# Reading side-chain substitutions in a minibinder for STS14

The site on the STS14 protein poses a mixed chemical problem. An exposed strand offers backbone hydrogen bonds and aromatic surface, while the neighboring helix and loop set nonpolar groups among charged ones. A binder has to fit this surface and compensate for the water it displaces from polar atoms.

Target sequence: MASAFLVLIALAISHGSAQGAAPSTSPNTSAGTPEPVPLPKAAEEFLQGHNQARAAVGVGPLSWSSQLANATSLLVRYQRNNMGCKFANLSSSKYGGNQLWAGGQIVTPSMAVDVWVKEKEYYNHTDNSCLPDHRCGVYTQVVWRKSLQLGCAQATCVKEDASLTICFYDPPGNVVGESPY

Starting minibinder, 74 residues: MSEKDKRKTFYVLVSEEQRGIPEKEFKDIANVLKEKIMEQNGLEEPKIKVIPSENYKEAKKKETDGKVFAIKVN

Computed backbone of the complex, before any changes:
């Protein structure tokens, strides 16, 4: 059974991004409107994990972006195919980003978000500070109120027995001098 | 061979840029996944070790069970 089911069972799956099933089903088969595709289960789980953390601090939900999902997909596949699933260099990205590398273990979207949210324990919202010698930027991006869109992808490297998870955020968070919420 | 039963080692890999961060932070991150790892792979709590990323390949070779767990956060 599982403590992990706490996140999976619940609301992630059934609550899942029903809003992602956008109106593309217009009956007239209007020009170029394909039948909508439900969000992938992974997308719903990434959203649920993020939006649960955001709700806990009073920040509005992210929406899934197919553009960001495509960008992360291309990037994780490049890292898989050329870099053995090593981290991508995100310093020049126009998006906010979080990454997670794992070896020997299947990483679910909820596991990745839980890892990123752990930095909350080092973050002090009252003065927008992070404990000395710690980092909070992974958490503050998750809860960044001005970020509106999310897209994520994962890739697996069989030879390395490893996986890489990347999420992009648009607009990017962690703007110097601003508080996440 | 399994005096510590079937406990596996869970490595947290740290890069040179992360050198100033207290080891406790990395152990806390590993603990986020610990319950899921136990649930998905077995019932025994893993040993948690924080090591430099460049040491992982050699450390992995020394694990007698072959399979190990590891994580790296950006």
């Amino acid at each position: 059974m599982a403590s992990a089911f706490l996140v999976l069972i619940a609301l992630a799956i059934s609550h899942g991004s029903a809003q992602g099933a956008a109106p593309s089903t217009s009956p007239n088969t209007s020009a170029g409107t394909p039948e909508p595709v439900p969000l992938p289960k992974a997308a719903e789980e990434f959203l649920q994990g993020h939006n649960q953390a955001r709700a806990a601090v009073g920040v509005g939900p992210l929406s899934w972006s197919s553009q960001l999902a495509n960008a992360t997909s291309l990037l994780v596949r490049y890292q898989r195919n050329n870099m053995g699933c090593k981290f991508a260099n995100l310093s020049s990205s126009k998006y906010g980003g979080n990454q997670l590398w794992a070896g020997g273990q299947i990483v679910t979207p909820s596991m990745a978000v839980d890892v990123w949210v752990k930095e909350k324990e080092y973050y002090n919202h009252t003065d927008n500070s992070c404990l000395p010698d710690h980092r909070c930027g992974v958490y503050t991006q998750v809860v960044w109120r001005k970020s509106l869109q999310l897209g994520c992808a994962q890739a697996t490297c069989v030879k390395e027995d490893a996986s890489l998870t990347i999420c992009f955020y648009d607009p990017p968070g962690n703007v110097v001098g601003e508080s996440p919420y | 061979m399994s005096e510590k039963d079937k406990r596996k080692t869970f490595y947290v890999l740290v890069s040179e840029e992360q050198r100033g961060i207290p080891e406790k932070e990395f152990k806390d991150i590993a603990n986020v996944l610990k319950e899921k790892i136990m649930e998905q792979n077995g019932l025994e709590e893993p040993k948690i070790k924080v090591i430099p990323s460049e040491n992982y390949k050699e450390a992995k070779k020394k694990e007698t069970d072959g399979k190990v767990f590891a994580i790296k956060v950006n």

All structures and binding outcomes here come from computation, and none has been measured.

At the start, the binder's third strand pairs with the target backbone at Trp101 and Gly103. Its first helix lies along the target helix carrying Met111, Val115 and Tyr122, and the preceding loop meets target Asp133, His134 and Arg135. Each candidate is made from, and compared with, the best design so far, called the reference.

## Candidate 1: K36H and F69Y

Binder Lys36, in the first helix, rests on target Met111 and forms a salt bridge with Asp114. Binder Phe69, in the third strand, lies against target Gly104 and Gln105. The predicted effect on STS14 binding is strongly unfavorable.

His36 contacts target Ser110 and Met111 and hydrogen-bonds to Asp114, while Tyr69 keeps the same neighbors. The pose shifts, and binder Leu33 leaves target Val115. Losing the salt bridge may matter, but the two substitutions cannot be judged separately. Neither is kept.

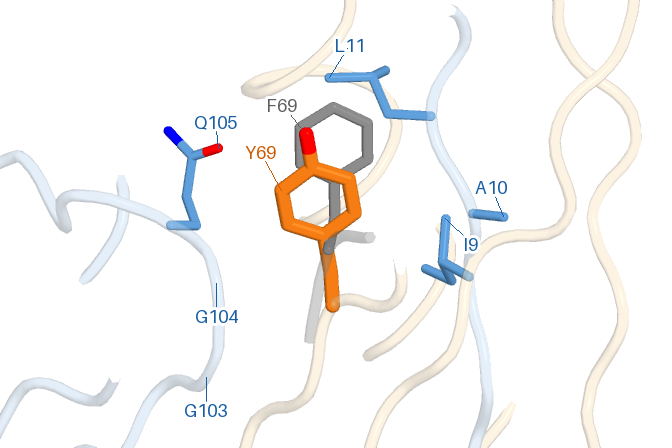
F69Y near target Gly103, Gly104 and Gln105, with the old binder laid onto the new pose, the old side chain gray, the new one orange and target residues blue. In every panel, a dashed line is a polar contact in that particular model; the text goes by what most predictions agree on, which may be fewer bonds.

## Candidate 2: E25Q and K72L

Binder Glu25, in the first helix, touches target Tyr122 and His134 and sits near the like charge of Glu119. Binder Lys72, in the third strand, meets target Phe87 and Trp101 and pairs with the latter's backbone. Under these substitutions, predicted binding is better.

Both new residues retain the packing, the strand pairing persists, and Gln25 adds a hydrogen bond to the backbone of target Arg135. Binder Ile29 and Val73 now reach target Val115. The amide plausibly relieves repulsion, and leucine may suit the aromatic patch, although their shares are unknown. This candidate becomes the reference.

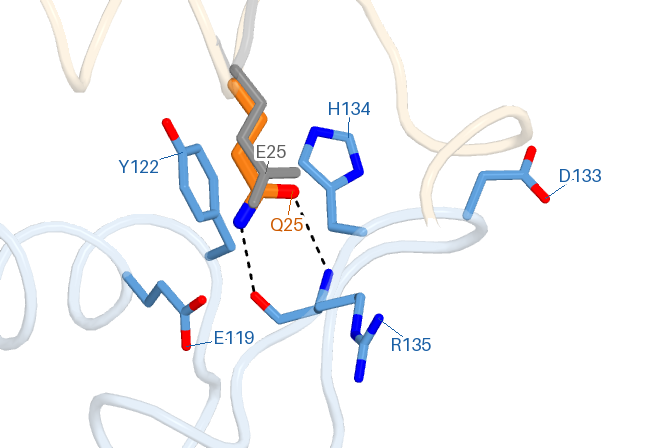
E25Q among target Glu119, Tyr122, His134 and Arg135.

## Candidate 3: I29Y

Binder Ile29, in the first helix, sits against target Val115. For tyrosine here, the prediction is a probable improvement.

Tyr29 keeps that contact and extends to target Glu119, touching it and donating a hydrogen bond. Binder Ile71 also gains contact with target Ala102. Tyrosine seems suited to this boundary, where its ring covers nonpolar surface and its hydroxyl meets a carboxylate. I29Y is carried forward.

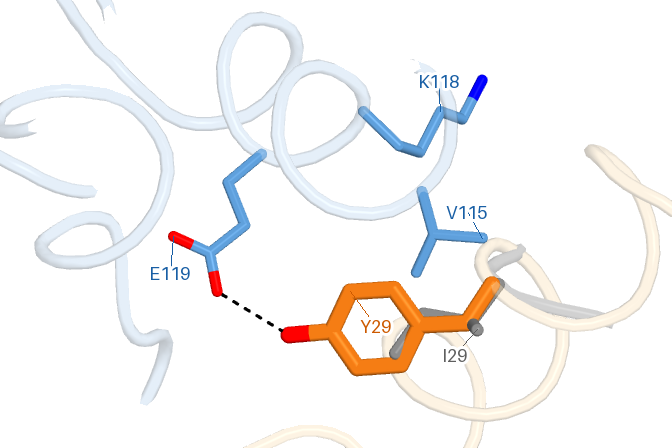
I29Y beside target Val115, Lys118 and Glu119.

## Candidate 4: K36N and L72P

In the reference, binder Lys36 touches target Met111, and binder Leu72 lies on target Phe87 and Trp101 while pairing with the Trp101 backbone. Relative to the reference, this candidate is predicted to bind far worse.

Asn36 still reaches Met111, but Pro72 only grazes the aromatic rings and loses the backbone hydrogen bond. Proline has no amide hydrogen to donate, so disrupted strand pairing is a likely cause, though K36N may contribute. The reference stands.

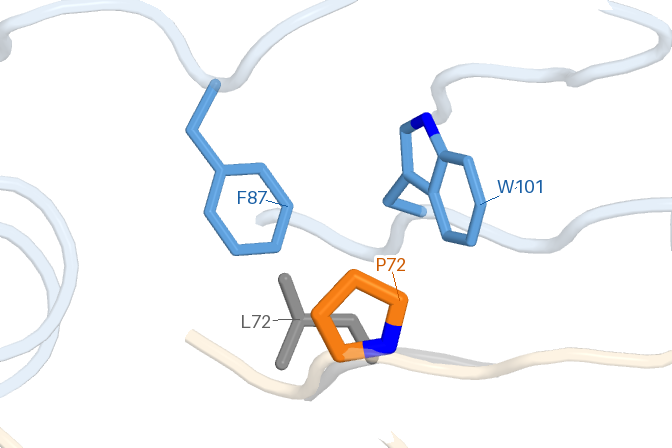
L72P next to target Phe87 and Trp101.

## Candidate 5: I21N and Q25T

Binder loop residue Ile21 leans on target Arg135. Binder Gln25 bonds to that arginine's backbone and touches target Tyr122 and His134. The variant's modelled binding falls far below that of the reference.

Asn21 makes only glancing contact with target Asp133 and Arg135, and Thr25 retains just His134. Less nonpolar surface at one position and shorter reach at the other probably loosen this end of the interface. Both are dropped.

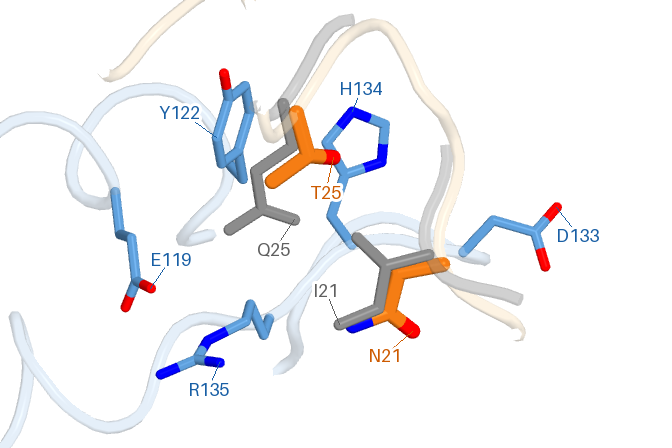
Q25T and I21N with target Tyr122, Asp133, His134 and Arg135.

## Candidate 6: L33K and V68S

Binder Leu33, in the first helix, nestles against target Met111 and Val115. Binder Val68, in the third strand, skims target Gly103 and Gly104. The computed effect is strongly unfavorable.

No reliable bound arrangement emerges, so new contacts cannot be read. Placing a charge in a nonpolar patch is a plausible cause, but serine could also weaken the strand. Neither substitution is retained.

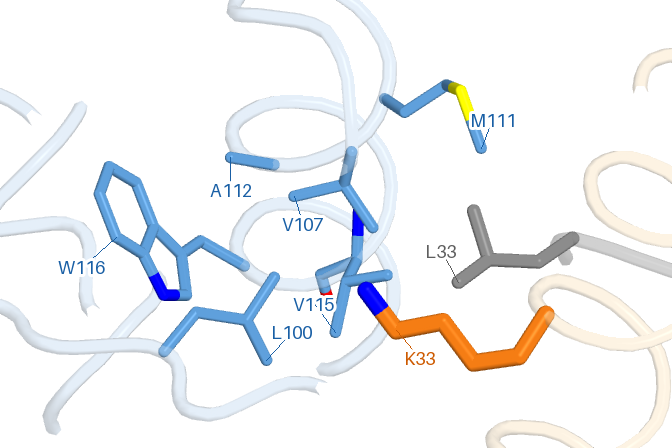
L33K, laid onto the earlier design's pose, near target Leu100, Met111, Val115 and Trp116.

## Candidate 7: D28A and Y29Q

In the binder's first helix, Asp28 touches target Lys118 and hydrogen-bonds to Tyr122, while Tyr29 contacts target Val115 and bonds to Glu119. With this pair, binding is expected to be worse.

Ala28 keeps only Lys118, and Gln29 lies against Val115 and Lys118. The hydrogen bonds to Tyr122 and Glu119 disappear, and either loss could explain the decline. The reference is unchanged.

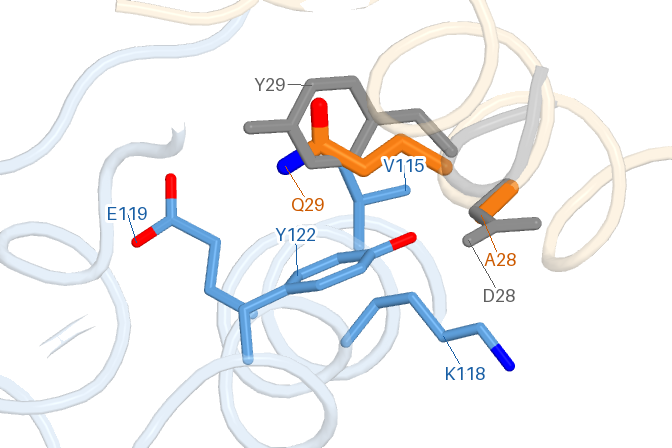
Y29Q and D28A facing target Val115, Lys118, Glu119 and Tyr122.

## Candidate 8: Q18M and D28F

Binder loop residue Gln18 hardly reaches target Arg135, while binder Asp28 contacts target Lys118 and bonds to Tyr122. The prediction is a probable impairment, and a large one.

Met18 now rests on Arg135, and Phe28 touches target Lys118, Glu121 and Tyr122 without the hydrogen bond. Binder Val73 also loses target Val115. The added packing may not repay the lost polar interaction, though neither substitution is tested alone. Both are set aside.

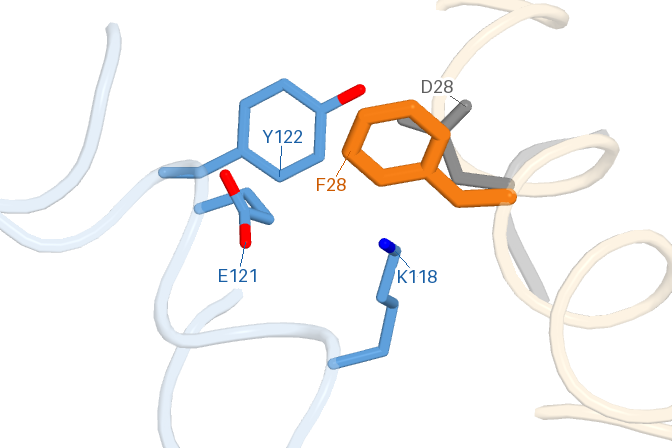
D28F among target Lys118, Glu121 and Tyr122.

## Candidate 9: L13R

Binder Leu13, in the first strand, contacts target Trp101. Relative to the reference, L13R is predicted to bind about the same.

Arg13 lies against the same ring. Its hydrocarbon stem and flat guanidinium group can presumably stand in for leucine's surface. The reference keeps Leu13.

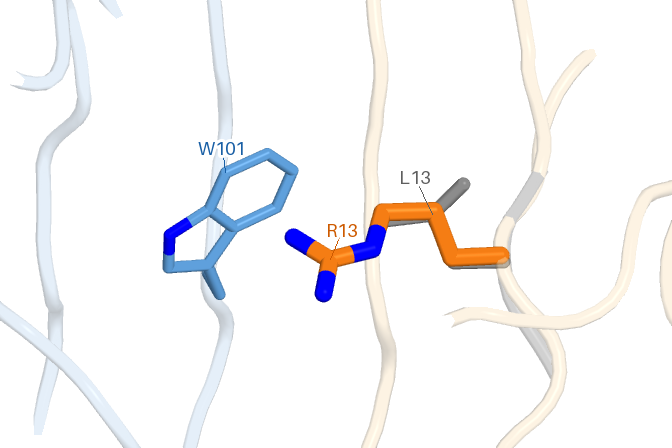
L13R beside target Trp101.

## Candidate 10: P22A

Binder loop residue Pro22 sits against target Asp133 and His134. The P22A variant's predicted binding parallels that of the reference.

Ala22 makes a backbone hydrogen bond with Asp133, and binder Ile21 moves from target Arg135 to His134. The new bond may roughly offset the lost ring packing. Pro22 stays.

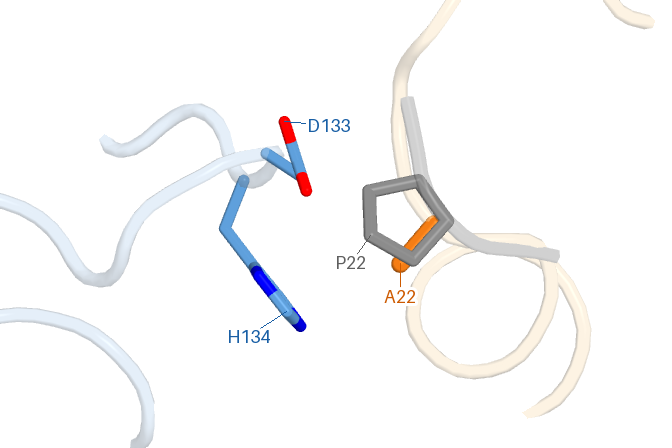
P22A near target Asp133 and His134.

## Candidate 11: K36V and I37H

In the binder's first helix, Lys36 rests on target Met111 and Ile37 brushes target Gln105. The modelled effect of replacing both is strongly unfavorable.

Val36 and His37 make much the same contacts, though binder Ile71 loses target Leu100. These contacts do little to explain so large a drop, to which valine's modest helix propensity might contribute. The pair is discarded.

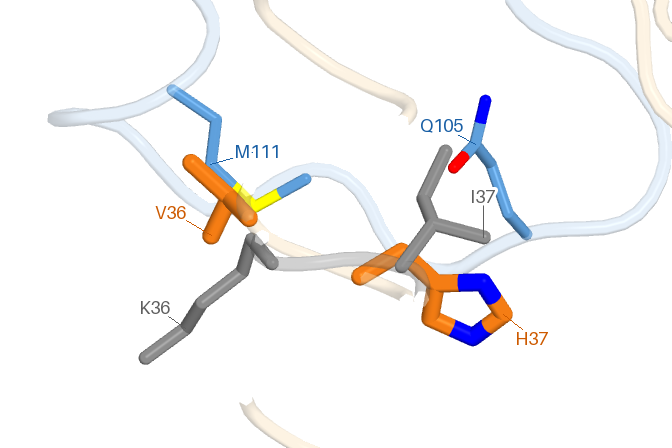
K36V and I37H with target Gln105 and Met111.

## Candidate 12: V32Q and L33D

Binder Val32, in the first helix, touches target Asp114, Val115 and Lys118, and its neighbor Leu33 covers target Met111 and Val115. Under these substitutions, predicted binding is far worse.

The binder can no longer be placed with confidence. Charges of both signs at position 33 have now accompanied this result, suggesting a need for nonpolar character, although each came with a second substitution. The reference remains.

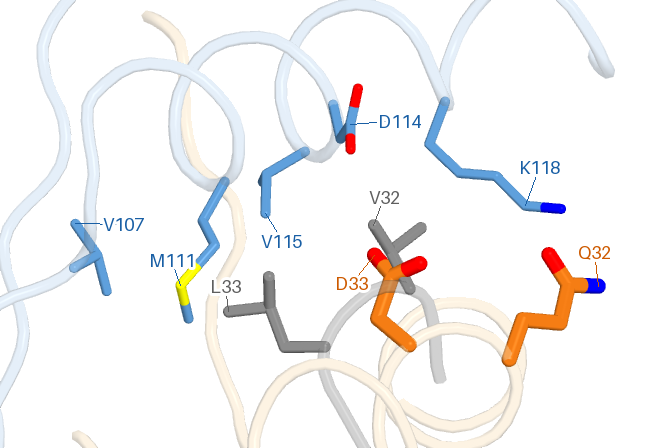
V32Q and L33D, laid onto the earlier design's pose, near target Met111, Asp114, Val115 and Lys118.

## Candidate 13: Q25A and V68K

Binder Gln25 touches target Tyr122 and His134 and bonds to the Arg135 backbone. Binder Val68 lies at the fringe of target Gly103 and Gly104. The computation points to a probable, severe impairment.

Ala25 retains only Tyr122, while Lys68 remains peripheral. As in candidate 5, losing glutamine's reach is a reasonable explanation, but an effect of V68K cannot be excluded. Neither is adopted.

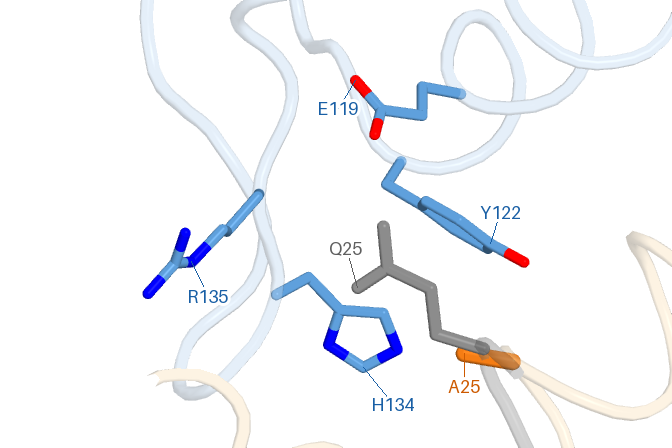
Q25A among target Glu119, Tyr122, His134 and Arg135.

## Candidate 14: L72F

Binder Leu72 covers target Phe87 and Trp101 and pairs with the Trp101 backbone. Compared with the reference, L72F is expected to bind about equally well.

Phe72 preserves these interactions. Elsewhere, binder Lys67 gains a hydrogen bond to the backbone of target Gly104, while binder Asn74 loses contacts with target Gln99. The patch apparently accepts a larger nonpolar group without rewarding it. Leu72 is retained.

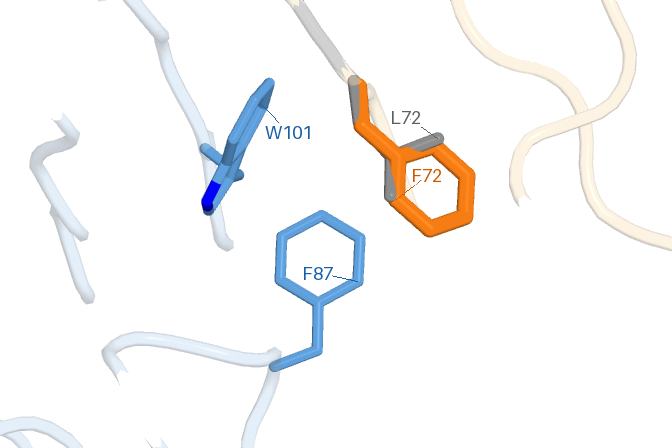
L72F next to target Phe87 and Trp101.

## Candidate 15: Q18H and P22N

In the binder loop, Gln18 grazes target Arg135, and Pro22 contacts target Asp133 and His134. This variant's modelled binding roughly matches that of the reference.

His18 touches and hydrogen-bonds to Arg135. Asn22 pairs with the Asp133 backbone and touches His134, while binder Ile21 trades Arg135 for His134. Hydrogen bonds at an interface's edge compete with water, which may explain the lack of gain. The reference holds.

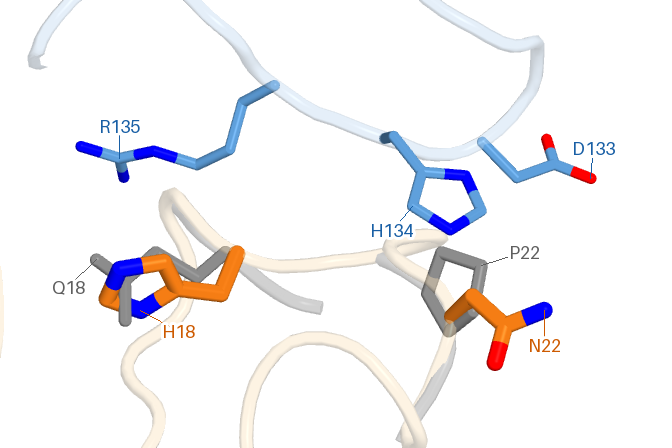
P22N and Q18H beside target Asp133, His134 and Arg135.

## Candidate 16: I21M

Binder Ile21 lies along target Arg135. Methionine here has essentially no predicted effect on binding.

Met21 keeps the contact, suggesting that either nonpolar chain can cover the arginine. Ile21 stays.

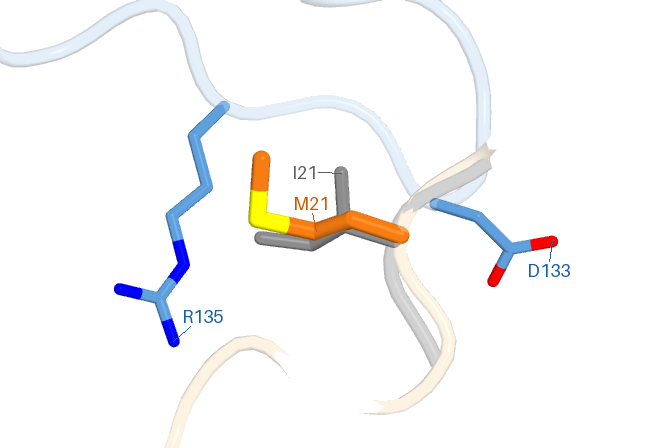
I21M near target Asp133 and Arg135.

## Candidate 17: K8G and P46L

Binder Lys8 sits in the first strand and Pro46 in the second, and neither has a persistent target contact. With both replaced, predicted binding is better.

Gly8 and Leu46 likewise make no lasting contact. Binder Val32 loses target Val115, and binder Asn74 loses its backbone pairing with target Gln99, so the contacts do not explain the gain. Removing a proline from a strand might help the binder's fold, but neither substitution is isolated. Both are carried forward.

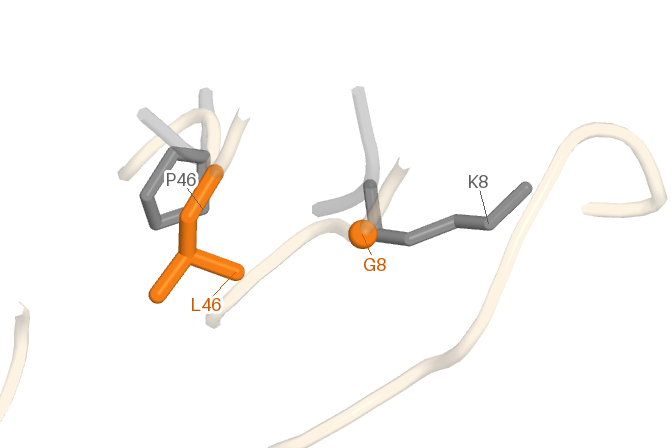
K8G and P46L, with no target residue close enough to be drawn.

## The resulting design

Candidate 17 is the best overall. It carries K8G, E25Q, I29Y, P46L and K72L, and its predicted binding is far better than that of the start, with a confidently modelled interface.

Final sequence: MSEKDKRGTFYVLVSEEQRGIPEKQFKDYANVLKEKIMEQNGLEELKIKVIPSENYKEAKKKETDGKVFAILVN

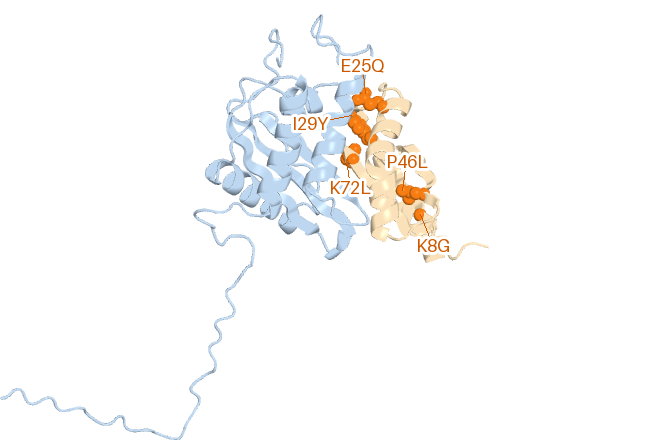
The whole final complex, with the target pale blue, the binder pale orange and side chains that differ from the start as orange spheres.

## What STS14 wants from a binder

The predictions favor an intact third strand, with binder Ala70 and Leu72 pairing with the backbone of target Gly103 and Trp101. Position 72 accepts leucine or phenylalanine against the target's aromatic patch.

Along the binder's first helix, they favor a neutral amide at 25 that reaches the backbone of target Arg135, and tyrosine at 29 spanning target Val115 and Glu119. Tyr29 has the most direct support, since its substitution was made alone. Paired substitutions also suggest keeping a hydrogen-bond acceptor at 28 for target Tyr122, nonpolar residues at 32 and 33, and lysine at 36 near target Met111 and Asp114.

Binder positions 13, 21 and 22 tolerate some variation, and extra hydrogen bonds from the loop bring no evident predicted benefit. Away from the interface, Gly8 and Leu46 are favored together. The predictions argue against proline in the pairing strand, charge at 33, and side chains that give up the helix's hydrogen bonds at 25, 28 and 29.